Swapping side chains in an antibody against Pseudomonas MutT

The target was a Pseudomonas protein annotated as DNA mismatch repair protein MutT, or possibly one domain of it. Its site consisted of a short loop, the helices on either side and part of a further helix.

Target sequence: MEFTRDRFNGIIVNASSLPNDPQALQDAVDALVILIENERLALAWVTLPISNAQSIPIFTAAGFSFHSCLTDQLTLVRRPLDQVFVPFIPTHTVGAGAIVINEAGELLVVKERGTQGFKLPGGHVDNAERIQDSIEREVLEETGIESKF

The binder was an antibody Fv, with its heavy chain (HC) and light chain (LC) each numbered sequentially.

Starting design: VH: EVQLQESGPSLVKPSQTLSLTCSVTGDSVTKNFWSWIRKFPGNKLEYMGYILNNGLTYYHPSLKSRISITRDTSKNQYYLQLNSVTTEDTATYYCASNSHYVWGAGTTVTVSS VL: DIVLTQSPATLSVTPGDSVSLSCRASQSVSSVLHWYQQKSHESPRLLIKYATTLQSGIPSRFSGSGSGTDFTLSINSVETEDFGMYFCQQSFDYPRTFGGGTKLEIK

Structure prediction before any mutation:
Amino acid sequence: MEFTRDRFNGIIVNASSLPNDPQALQDAVDALVILIENERLALAWVTLPISNAQSIPIFTAAGFSFHSCLTDQLTLVRRPLDQVFVPFIPTHTVGAGAIVINEAGELLVVKERGTQGFKLPGGHVDNAERIQDSIEREVLEETGIESKF
Amino acid sequence: EVQLQESGPSLVKPSQTLSLTCSVTGDSVTKNFWSWIRKFPGNKLEYMGYILNNGLTYYHPSLKSRISITRDTSKNQYYLQLNSVTTEDTATYYCASNSHYVWGAGTTVTVSS
Amino acid sequence: DIVLTQSPATLSVTPGDSVSLSCRASQSVSSVLHWYQQKSHESPRLLIKYATTLQSGIPSRFSGSGSGTDFTLSINSVETEDFGMYFCQQSFDYPRTFGGGTKLEIK
């Protein structure tokens, strides 16, 4: 079984390297789970084309869940066991940033740890949150400054 | 530690059904994967099929219309049934554990009038 | 079906020689290839699993190498008990298939 590592402490399994034989696949997935747990990987991903559909039960029994589905493929993901259960997982996420200017015309910027330079305040719009409210929340969280949209 | 032993007839007439039994000791037939393999005259090996721990079966495509692999958990045995045999089915038949890579001693079956 | 081609068909050697047996697959089997030994009147015995992993209880003079389509079983300093048939077997794709075998015999 071949995989690549991503920049988020995760792995992406190469589906073309998967054996079609059920015993060989079971052995490979068992080894993958051991690797994930030993290295404390954040996520493990596999995208199965329809031709690999017989592999789905082995991955789901190993703790993989459905992430996304297209006509000809299914993406599965394995998450750490300590994540809080959520009944709904969004199919999309929205990011929002803010241009915040004071009465003197000065621009509000933030510096993130481990990066050079300054960025606009902003982040992820939460489920069921208005974009305006998300921007005001992110500015407050990142800078401590209350702002008006 | 895991041992497998084939049993059944040594002679079967053409068009009849070949039935073989594999007796397993040292492990349970409800765990792991269990297979049937045959060796033809001339040393050609064919992987006939196997039964998984959940009871699903996988058969060689050339045999799929004639083969059945089943198990009996109370006797710790699994079985080969091959229908409509011909002289070309003459072979030594082995049962094997996929997980332990251990084979039985083999049983020679001749298909002849 | 994935065809496994073993060469040579017969290999005649003197005890103490070192030998290599070849197995070529018609398409990639990754590393899901196993090597078996079968002596006269015995059932097959696993030597190497997953191309390179020596099975417990098998002498260290046996080793395996390769991946994809080309695989080699090596025996350093052949002993008299090593004569017999050698088969490769792939479990990467359905149906599982065997090579035609290599007979290792005394010169």

Nothing was measured experimentally, so every structure and binding effect here is a computational prediction.

Binder residues carry an HC or LC label, and unlabelled ones belong to the target. At the start, HC Phe33, HC Tyr50, HC Leu52 and HC Tyr58 surrounded Pro22, while the third LC binding loop followed the target from Ser17 to Asp21. Each step made one or two swaps in the current lead, the best design up to then.

The first step was HC Y101F + LC R96V. HC Tyr101 had no stable contact, whereas LC Arg96 formed a salt bridge with Asp21 and a hydrogen bond to Gln23. With these swaps introduced, predicted affinity fell sharply. No reliable binding arrangement emerged. Removing the positive partner of Asp21 was the likeliest cause, though neither swap was tested alone.

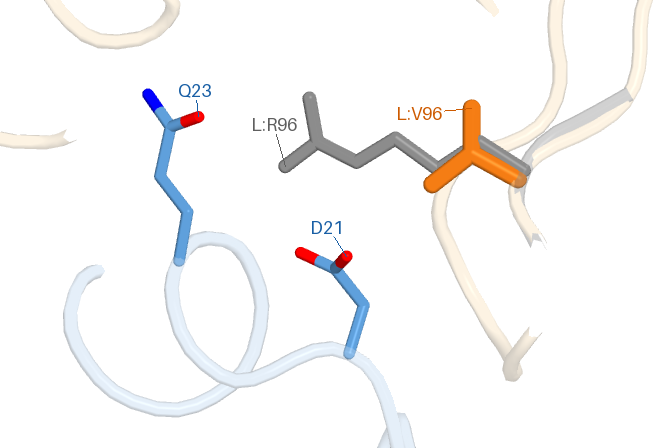
LC R96V is overlaid on the earlier pose, with the old side chain gray, the new one orange and target Asp21 and Gln23 blue. Throughout, dashed lines are the polar contacts of just the one model drawn; the text follows the consensus of the predictions, so the two can differ.

HC N98Y + LC R96N replaced the same arginine, along with an asparagine that hydrogen-bonded to Gln23. This variant's modelled engagement with the target faded badly, and it could not be placed with confidence. A neutral amide cannot make the salt bridge, and the bulky tyrosine may have crowded Gln23.

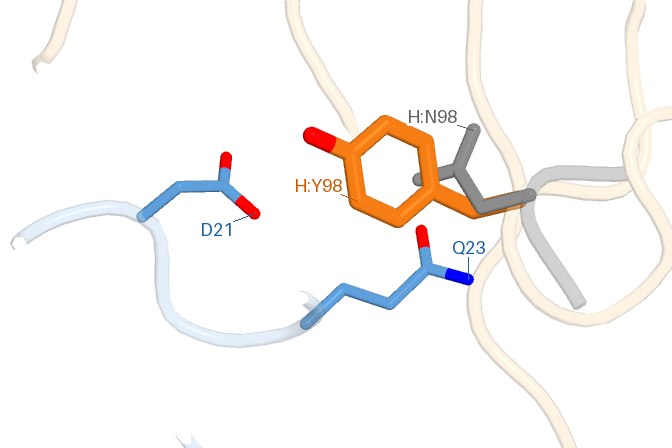
HC N98Y is overlaid on the earlier pose beside target Asp21 and Gln23.

LC S91A removed the hydroxyl from a serine that only grazed Asp21 and Ala24. When this swap was made, predicted binding went up, and the variant became the current lead. Alanine touched those residues just as lightly, but LC Arg96 now also packed against Asp21. Losing the hydroxyl may have let the charged pair settle together.

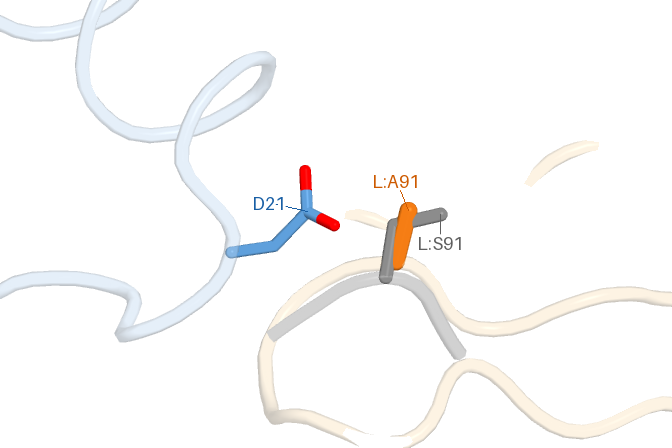
LC S91A is shown with target Asp21.

HC L52P + LC R96K changed a leucine resting on Pro22 and the arginine paired with Asp21. The model reported impaired binding. Lysine kept the salt bridge and LC Phe92 gained contact with Ser17, but the new proline lost hold of Pro22. Either that missing packing or lysine's different geometry could have been responsible.

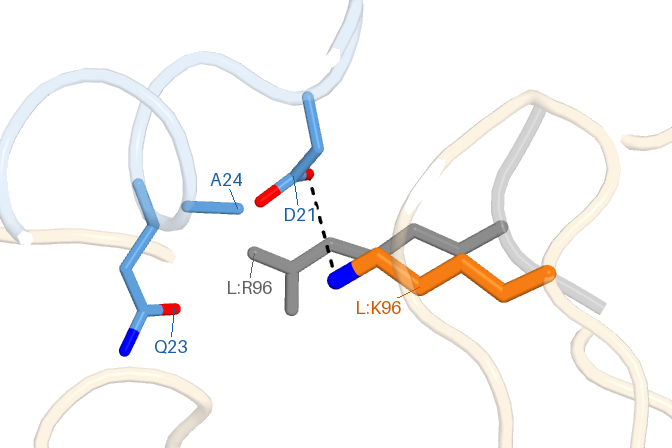
LC R96K is shown with target Asp21, Gln23 and Ala24.

HC F33L + LC D93T altered a ring lying against Pro22 and Gln23 and an aspartate hydrogen-bonded to Asn20. The pair was predicted to leave the binder holding far less tightly. With no dependable structure to inspect, the loss could not be traced to either swap.

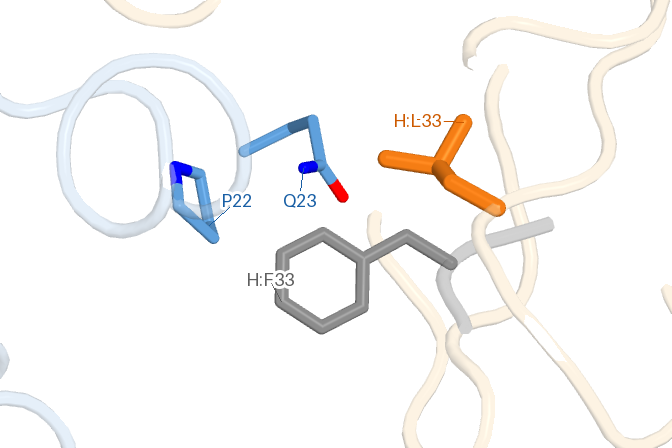
HC F33L is shown with target Pro22 and Gln23.

Next came HC Y58S + LC R96H, at residues that contacted Pro22 and Asp21 respectively. With both introduced, computed affinity fell steeply, and the binder's placement became uncertain. Serine offers little packing surface, and histidine is shorter than arginine and mostly neutral, so both contacts plausibly suffered.

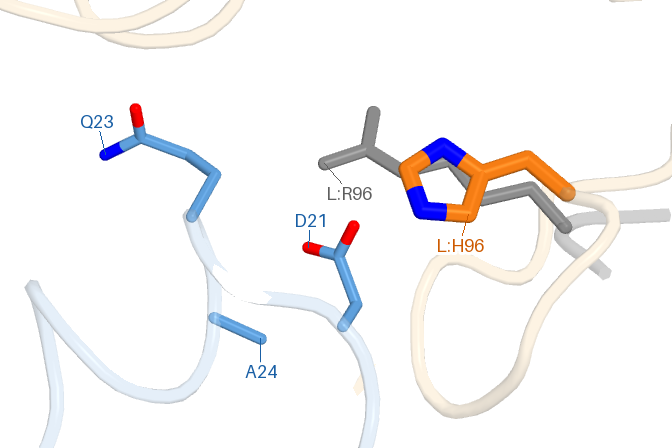
LC R96H is shown with target Asp21, Gln23 and Ala24.

HC Y58R + HC S99D put charges in place of the tyrosine on Pro22 and a serine that brushed Gln23. The variant's predicted engagement faded. The new arginine hydrogen-bonded to Gln54 but left Pro22, and the aspartate still only brushed Gln23. HC Asn98 and LC Arg96 gained hydrogen bonds to Gln23, which apparently could not offset the lost packing or the cost of accommodating new charges.

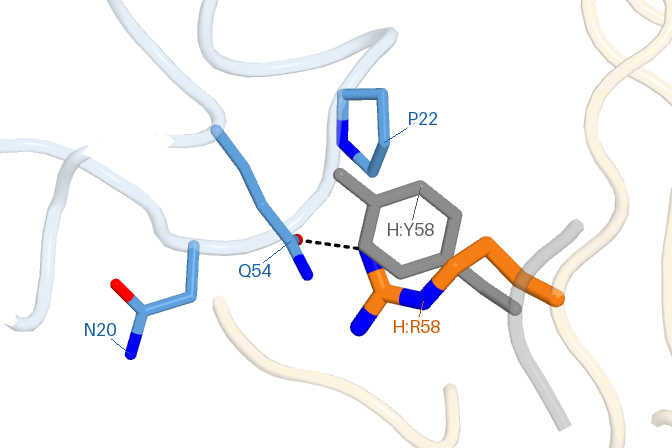
HC Y58R is shown with target Asn20, Pro22 and Gln54.

HC Y101V + LC F92M replaced a tyrosine that skimmed Asp27 and a phenylalanine lying on Leu18 and Pro19. When these swaps were made, modelled binding went down. Methionine preserved the backbone hydrogen bonds to Asn20 and Asp21 but packed only against Pro19. Valine made no lasting contact, and LC Asp93 lost its packing against Asn20. Thinner coverage of the target loop was a likely cause.

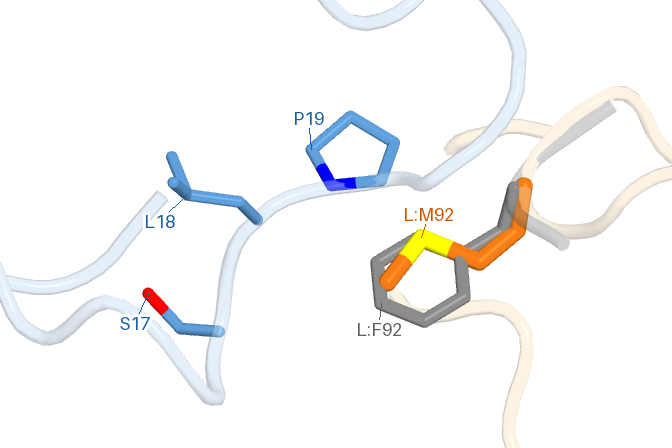
LC F92M is shown with target Ser17, Leu18 and Pro19.

HC S99T added a methyl group to the serine at the edge of Gln23. The model reported essentially unaltered binding, so the current lead stayed. Threonine hydrogen-bonded to Gln23 while LC Asp93 stopped packing against Asn20, perhaps an even trade.

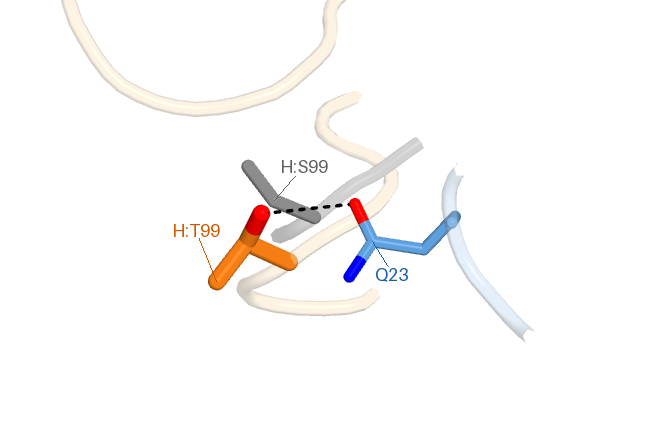
HC S99T is shown with target Gln23.

HC Y50K + HC S99K changed that serine again, plus a tyrosine that hydrogen-bonded to Asp21 and touched Pro22. The swaps were predicted to leave the binder holding about as tightly, and were not kept. HC Lys50 formed a salt bridge with Asp21 and still met Pro22, while HC Lys99 made a backbone hydrogen bond to Gln23. Lysine's charged tip and long hydrocarbon stem seemingly covered both of the tyrosine's roles.

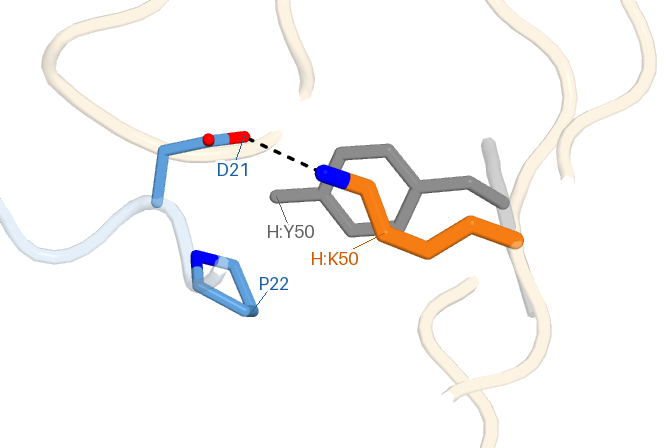
HC Y50K is shown with target Asp21 and Pro22.

HC L52I + LC F92A reshaped the leucine on Pro22 and removed the ring over Leu18 and Pro19. With these introduced, predicted affinity dropped a long way, and no trustworthy complex resulted. Alanine was probably too small to cover the loop, although isoleucine's branching may also have mattered.

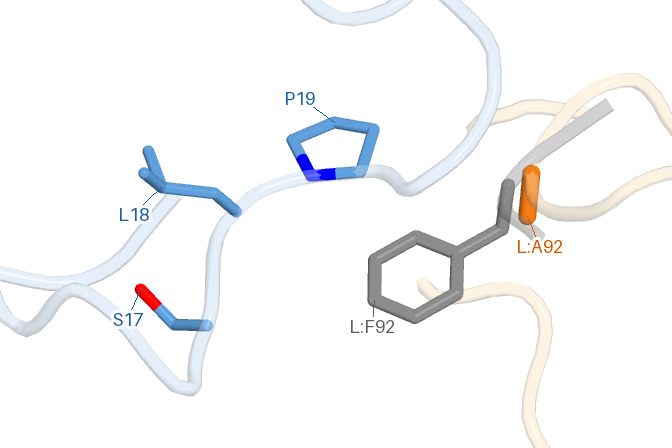
LC F92A is shown with target Ser17, Leu18 and Pro19.

HC Y58F + LC Y50F took the hydroxyls off two tyrosines, the first packed against Pro22 and the second hydrogen-bonded to Asp27. The variant's computed engagement faded severely, leaving its position unresolved. Phenylalanine cannot donate the hydrogen bond to Asp27, which offered one explanation.

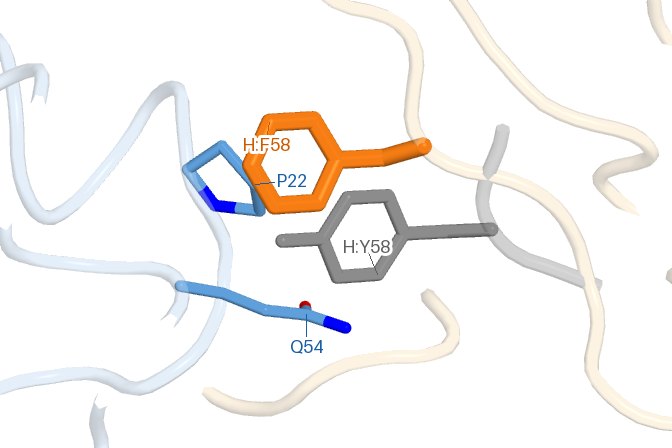
HC Y58F is shown with target Pro22 and Gln54.

HC Y58F + LC F92W repeated the swap beside Pro22 and enlarged the ring on Leu18 and Pro19. When these were made, predicted binding went up, and both joined LC S91A in the current lead. HC Phe58 packed against Gln54 as well as Pro22. LC Trp92 spanned Ser17, Leu18 and Pro19 with its backbone hydrogen bonds intact. Broader packing probably helped, though the credit could not be divided. The result also pointed to LC Y50F as the previous step's likelier problem.

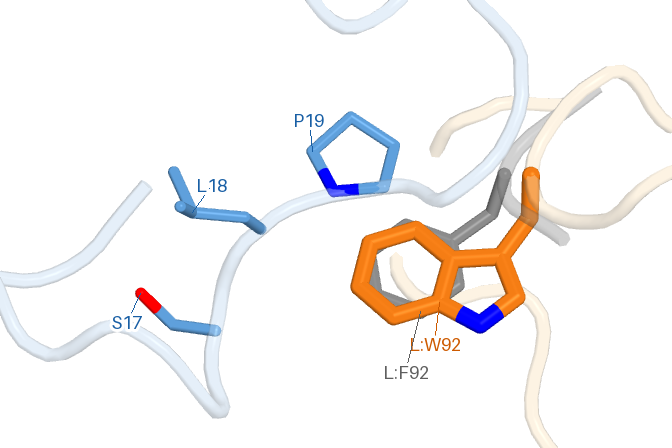
LC F92W is shown with target Ser17, Leu18 and Pro19.

HC T30S + LC Y94L changed a threonine with no regular target contact and a tyrosine that only glanced off Asn20 and Asp21. The pair was predicted to leave the binder holding more tightly, and both were kept. The serine remained uninvolved, while leucine packed against Asp21 and Pro22. Leucine's shape may have fitted that corner better than a flat ring, though no variant isolated its effect.

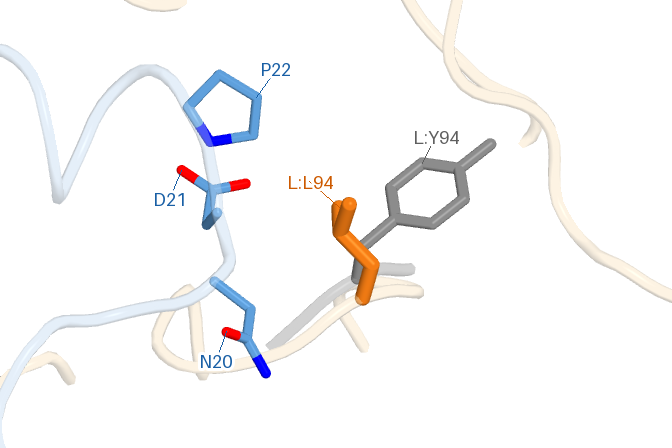
LC Y94L is shown with target Asn20, Asp21 and Pro22.

The best design overall carried HC T30S + HC Y58F + LC S91A + LC F92W + LC Y94L. It was predicted to bind far better than the start, through a confidently modelled interface.

Final design: VH: EVQLQESGPSLVKPSQTLSLTCSVTGDSVSKNFWSWIRKFPGNKLEYMGYILNNGLTFYHPSLKSRISITRDTSKNQYYLQLNSVTTEDTATYYCASNSHYVWGAGTTVTVSS VL: DIVLTQSPATLSVTPGDSVSLSCRASQSVSSVLHWYQQKSHESPRLLIKYATTLQSGIPSRFSGSGSGTDFTLSINSVETEDFGMYFCQQAWDLPRTFGGGTKLEIK

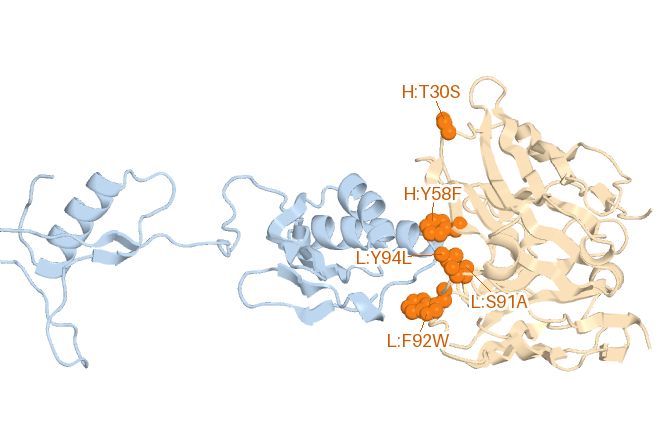
The final complex shows the target in pale blue, the binder in pale orange and the changed side chains as orange spheres.

For this target, the predictions favored close packing around a few polar anchors. Pro22 was best served by rings at HC 33 and HC 58 and leucines at HC 52 and LC 94, and the loop from Ser17 to Pro19 by a large aromatic at LC 92. Asp21 suited arginine at LC 96, with alanine nearby at LC 91 and a hydrogen-bond donor, tyrosine or perhaps lysine, at HC 50. The favored designs also retained LC Tyr50 for Asp27, LC Asp93 for Asn20 and HC Asn98 for Gln23.

On the evidence of paired swaps, the predictions argued against replacing LC Arg96, giving up the interface rings, putting proline at HC 52 or removing the LC Tyr50 hydroxyl. Extra hydrogen bonds to Gln23 brought no evident gain.